# Nanobody variants against a DUF6894 protein

The target is a DUF6894 domain-containing protein from Bradyrhizobium.

Target sequence: MALYYFDTRDNDYFVPDDIGVEIATFDQVKLAASQAMADFAKDVLPGSVVRILSIEVRDSSGPVLRVVLRFEIEHQLAH

Starting nanobody, numbered sequentially along the chain: EVQLLESGGGEVQPGGSLRLSCAASGFRRGGFPMSWYRQAPGKQREWVSTIKWMGLTNYAESVKGRFTISRDNAKNTLYLQMSSLRAEDTAVYYCARPERTEDPGARIAIRVWGQGTLVTVKP

All structures here are computed, and each binding outcome comes from scoring a predicted interface rather than from a measurement.

## 1. N58F

Q: Binder Asn58, in CDR2, hydrogen-bonds to the backbone of target Gly20. What does N58F do?

A: Predicted affinity falls sharply, and the start remains the incumbent. The variant cannot be placed reliably on the target. Phenylalanine's side chain cannot form that hydrogen bond, a likely cause.

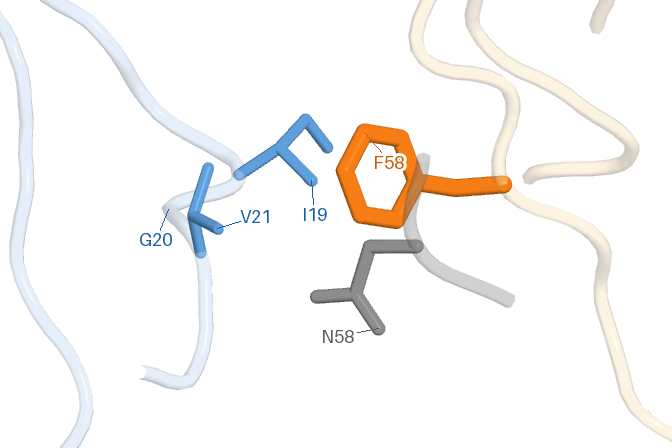
N58F near target Ile19, Gly20 and Val21, with the old side chain gray, the new one orange and target residues blue. Each close-up shows one of several predicted models, with close polar atoms joined by dashes; the text goes by what most predictions agree on, which may be fewer bonds.

## 2. D103G

Q: Binder Asp103, in CDR3, only grazes target Phe14. How does D103G fare?

A: It scores far below the incumbent and yields no trustworthy binding arrangement. So faint a contact does not explain this, though glycine may loosen the loop.

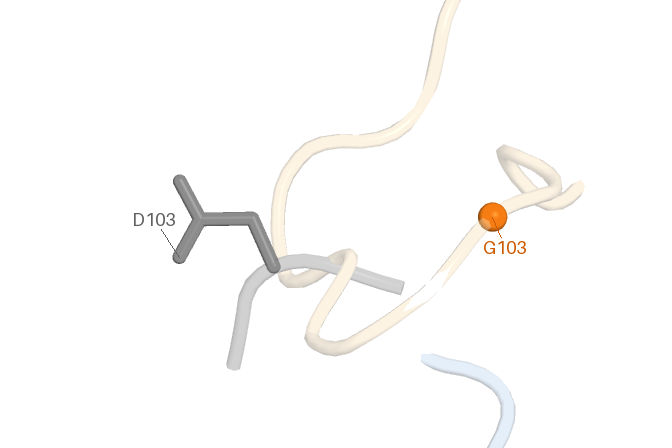
D103G, with the variant laid onto the earlier design's pose.

## 3. M54A

Q: In CDR2, Met54 rests against the target's helical Gln35 and Asp39, with a backbone hydrogen bond to the latter. What follows from M54A?

A: Predicted affinity rises greatly, making this the incumbent. Ala54 keeps the Gln35 contact and the hydrogen bond. Binder Leu56 now meets target Val21, while binder Arg107 leaves target Arg58. A smaller side chain may let CDR2 settle more snugly.

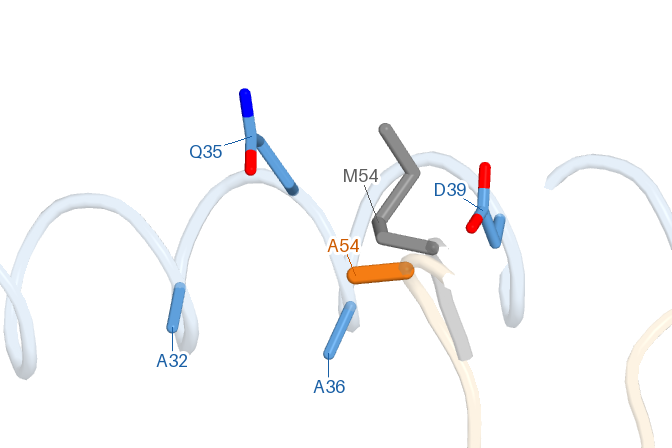
M54A beside target Ala32, Gln35, Ala36 and Asp39.

## 4. R29I

Q: Arg29, in CDR1, brushes target Asp43. Where does R29I rank?

A: It ranks higher and is carried forward. Ile29 has no lasting target contact, so the benefit is probably indirect. Binder Phe32 gains target Val15, and binder Thr50 and Lys52 reach target Ile19, although other contacts go, including binder Gly31's hydrogen bond to Asp43.

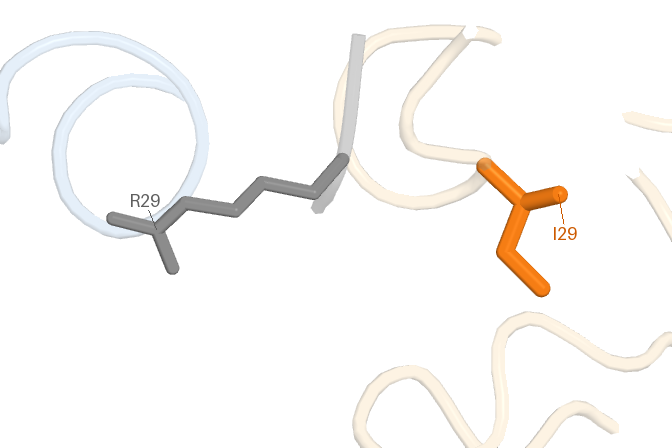
R29I, with the old binder laid onto the new pose.

## 5. I108Y

Q: Ile108, in CDR3, makes only glancing contact with target Pro16 and Asp18. Does I108Y matter?

A: It is predicted to be tolerated, ranking about level, and the incumbent stays. Tyr108 leans on Asp18 and binder Ala109 on Pro16, but this extra packing apparently adds little.

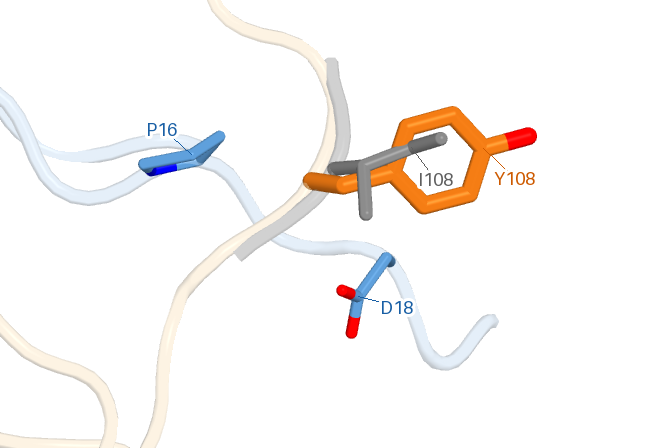
I108Y beside target Pro16 and Asp18.

## 6. W53F

Q: Trp53, in CDR2, nestles against target Thr8, on a strand, and Ala36, Asp39 and Phe40, on a helix. What is the effect of W53F?

A: Predicted affinity is essentially unchanged, and tryptophan stays. Phe53 reaches the same residues, suggesting that a smaller ring suffices in this design, although binder Phe32 and Thr50 lose their contacts with target Val15 and Ile19.

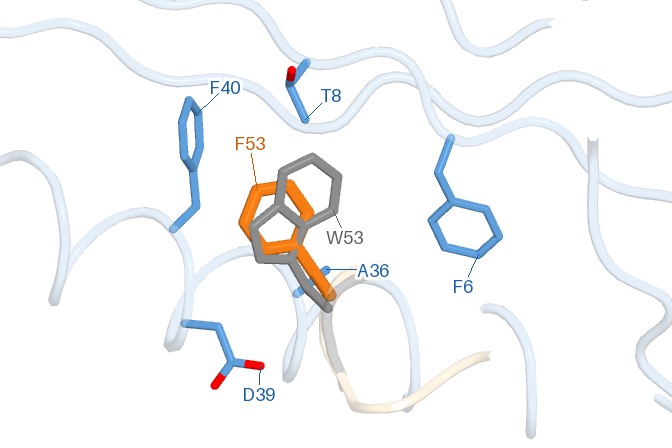
W53F among target Phe6, Thr8, Ala36, Asp39 and Phe40.

## 7. A109H

Q: The backbone of Ala109, in CDR3, hydrogen-bonds to target Asp18. What happens with A109H?

A: The variant ranks much lower and is dropped. His109 presses against target Pro16 and Asp18, but the hydrogen bond is gone, perhaps because the ring pushes the backbone away.

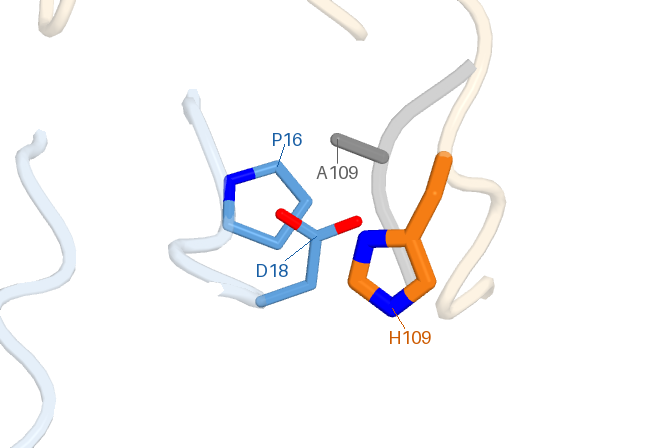
A109H next to target Pro16 and Asp18.

## 8. A109L

Q: A109L puts an aliphatic side chain at that same binder position, bonded to target Asp18. How does it compare?

A: It too scores far below the incumbent. Leu109 touches target Pro16 and Asp18 without the hydrogen bond, and new polar links from CDR3 to target Asp7 and Arg9 do not compensate. Both substitutions point to bulk as the likely problem.

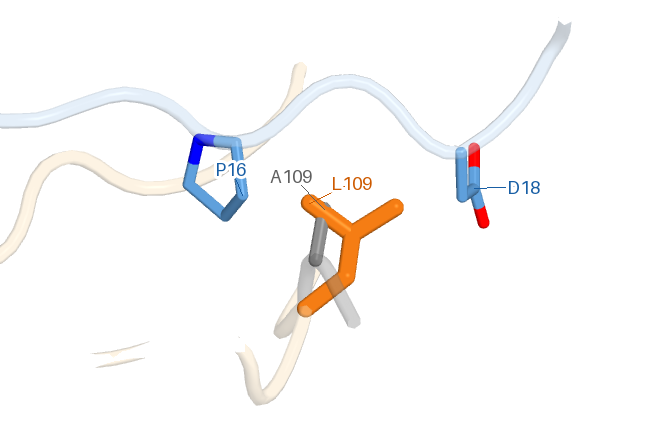
A109L next to target Pro16 and Asp18.

## 9. T101F

Q: Thr101, in CDR3, lies against target Phe14, and their backbones share a hydrogen bond. What does T101F bring?

A: It is predicted to be severely damaging and is set aside. Phe101 keeps the backbone bond but shifts its packing to target Pro16. Binder Arg100 loses target Val15, and binder Ala109 loses its bond to target Asp18, suggesting that the ring displaces the loop.

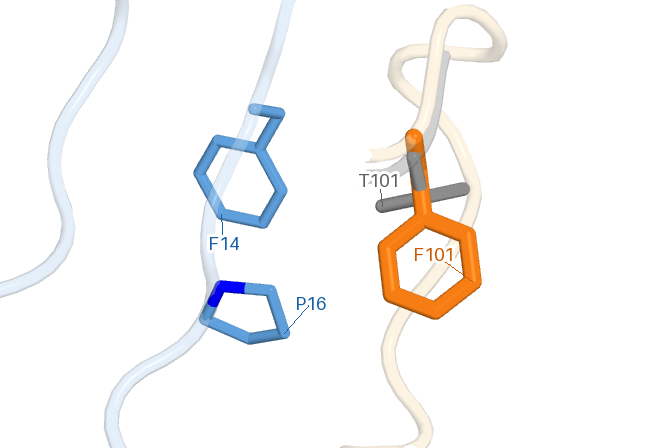
T101F with target Phe14 and Pro16.

## 10. K52Y

Q: Lys52, in CDR2, forms a salt bridge with target Asp17, hydrogen-bonds to the Ile19 backbone and touches Val21. How does K52Y score?

A: It scores above the incumbent and replaces it. Tyr52 contacts target Phe6, Asp17, Gly20 and Val21, hydrogen-bonding to Asp17 and the Gly20 backbone. Broader packing combined with polar bonds seems to outweigh the salt bridge.

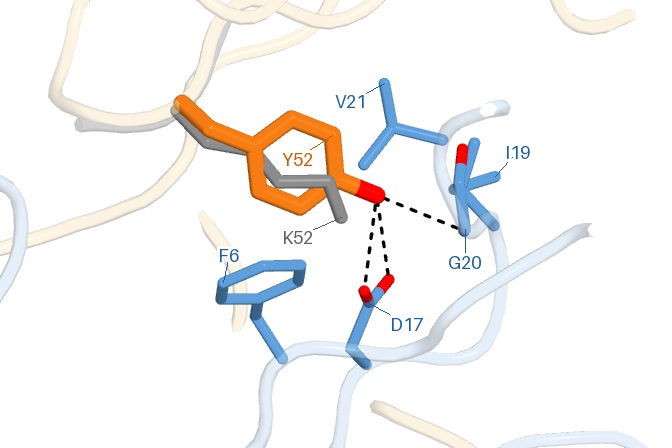
K52Y among target Phe6, Asp17, Ile19, Gly20 and Val21.

## 11. F32D

Q: Phe32, in CDR1, sits against target Val15. What comes of F32D?

A: Predicted affinity falls, so phenylalanine stays. Asp32 finds no stable partner, and binder Tyr52 loses target Phe6. A carboxylate probably suits the nonpolar valine poorly.

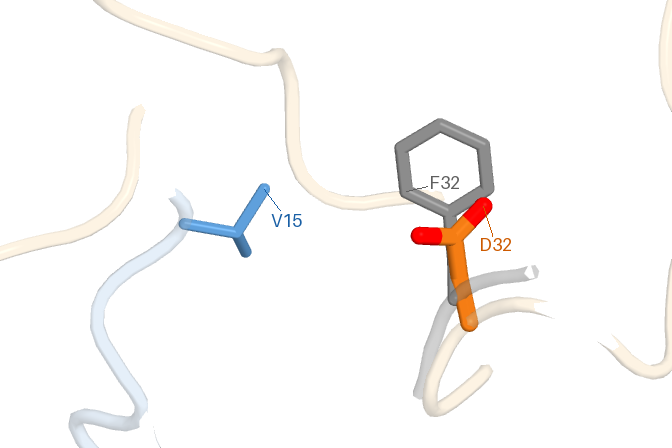
F32D near target Val15.

## 12. A54D

Q: Binder Ala54 touches target Gln35 and bonds through its backbone to Asp39. Where does A54D place?

A: It ranks lower and is not kept. Asp54 still touches Gln35, but lacks the hydrogen bond and brings negative charge close to Asp39, which likely repels it.

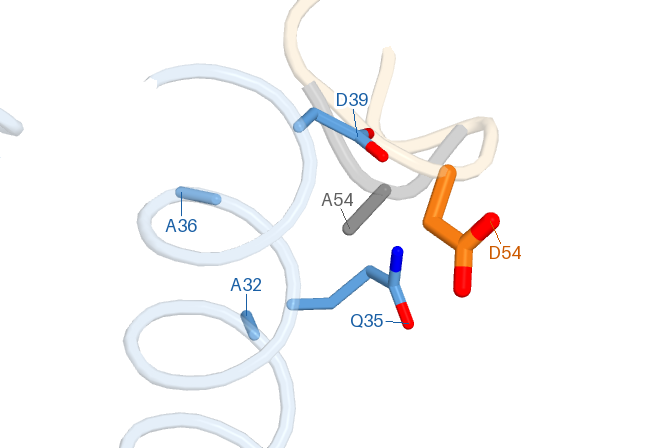
A54D beside target Ala32, Gln35, Ala36 and Asp39.

## 13. Y52R

Q: Binder Tyr52 spans target Phe6 and the loop residues Asp17, Gly20 and Val21. What does Y52R change?

A: Predicted affinity falls, and tyrosine is retained. Arg52 forms a salt bridge with Asp17 and keeps the Gly20 and Val21 contacts, but misses Phe6. Lysine missed it too, so aromatic packing may matter more here than charge.

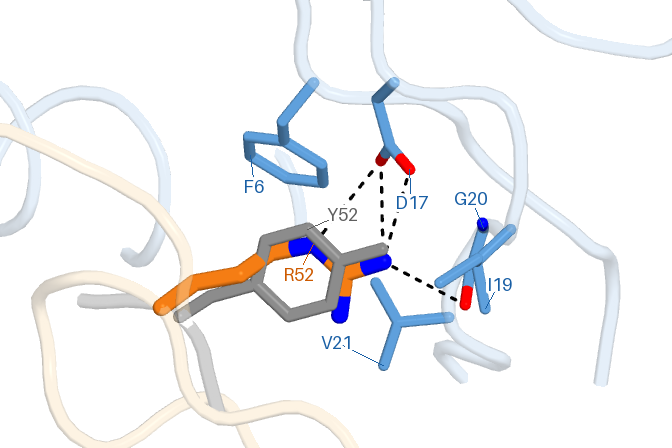
Y52R among target Phe6, Asp17, Ile19, Gly20 and Val21.

## 14. R100P

Q: Arg100, in CDR3, lies across target strand residues Tyr13 and Val15. How does R100P do?

A: The substitution is predicted to be advantageous and joins the incumbent. Pro100 touches the same residues, so contacts do not explain the gain. Proline may stiffen the loop while preserving nonpolar packing.

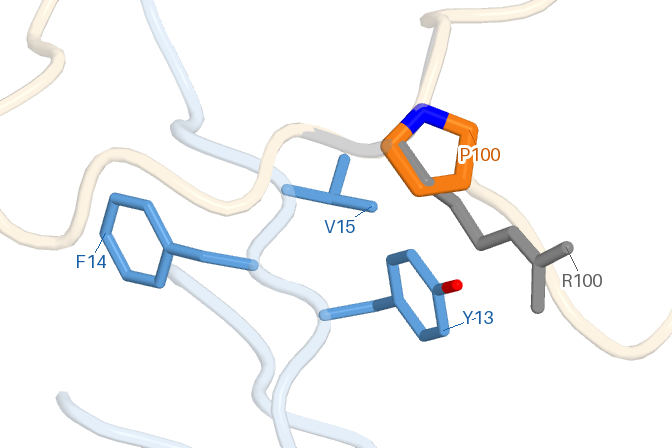
R100P along target Tyr13, Phe14 and Val15.

## 15. W53N

Q: Binder Trp53 still contacts target Thr8, Ala36, Asp39 and Phe40. What is the result of W53N?

A: Predicted affinity falls steeply, leaving the incumbent in place. Asn53 scarcely reaches the helix, and binder Ala54 loses its bond to Asp39. Asparagine is probably too small and polar for this patch.

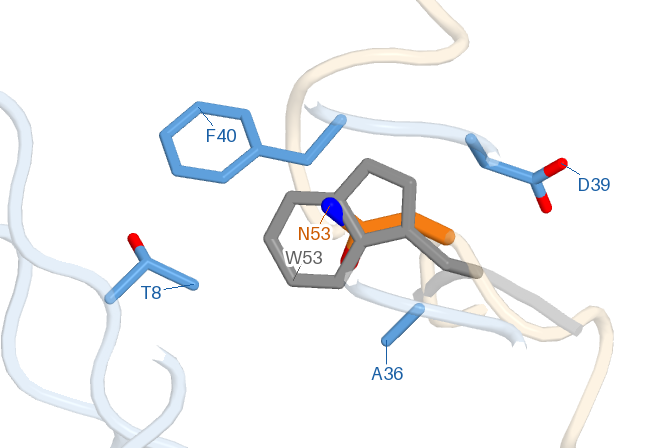
W53N near target Thr8, Ala36, Asp39 and Phe40.

## 16. W53F

Q: With K52Y/R100P now in the binder and Trp53 on the same patch, how does W53F rank?

A: This time it scores below the incumbent, which stands. Phe53 keeps tryptophan's partners, but binder Tyr52 loses target Phe6. Tryptophan may help position that tyrosine, which would explain why the substitution was tolerated beside lysine.

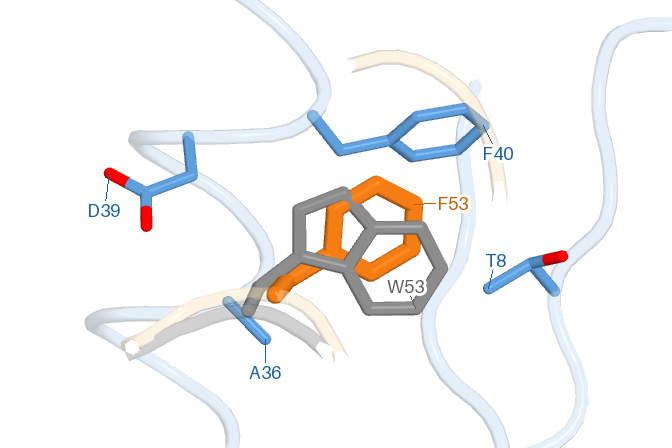
W53F near target Thr8, Ala36, Asp39 and Phe40.

## The best design and what the target wants

The best design carries R29I/K52Y/M54A/R100P, scores far above the start and has a confidently predicted interface.

Final sequence: EVQLLESGGGEVQPGGSLRLSCAASGFRIGGFPMSWYRQAPGKQREWVSTIYWAGLTNYAESVKGRFTISRDNAKNTLYLQMSSLRAEDTAVYYCARPEPTEDPGARIAIRVWGQGTLVTVKP

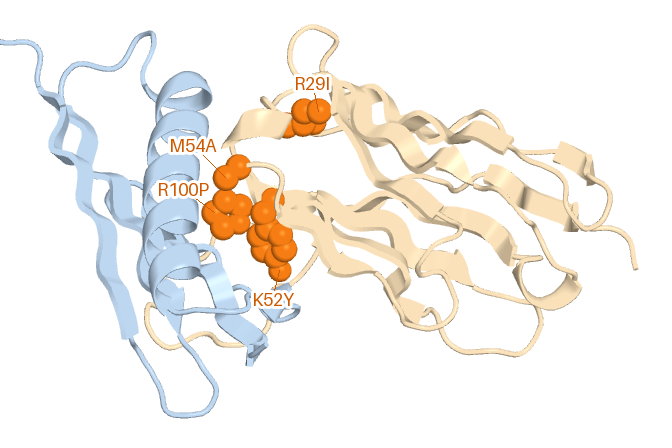
The final complex, with the target pale blue, the binder pale orange and side chains that differ from the start as orange spheres.

In CDR2, the predictions favor an aromatic pair: Tyr52 linking target Phe6 to the Asp17–Gly20 loop, and Trp53 covering target Thr8 and the helix. They prefer small, uncharged alanine at binder position 54, and asparagine at 58 to bond with target Gly20.

In CDR3, they favor Pro100 and Thr101 along the target's Tyr13–Val15 strand, retention of Asp103, and a small Ala109 whose backbone can reach target Asp18. In CDR1, they favor nonpolar Phe32 against target Val15, and isoleucine over arginine at 29.

In the binder, they disfavor the bulky replacements tried at 58, 101 and 109, aspartate at 32 or 54, positive charge at 52, a small polar residue at 53, and glycine at 103.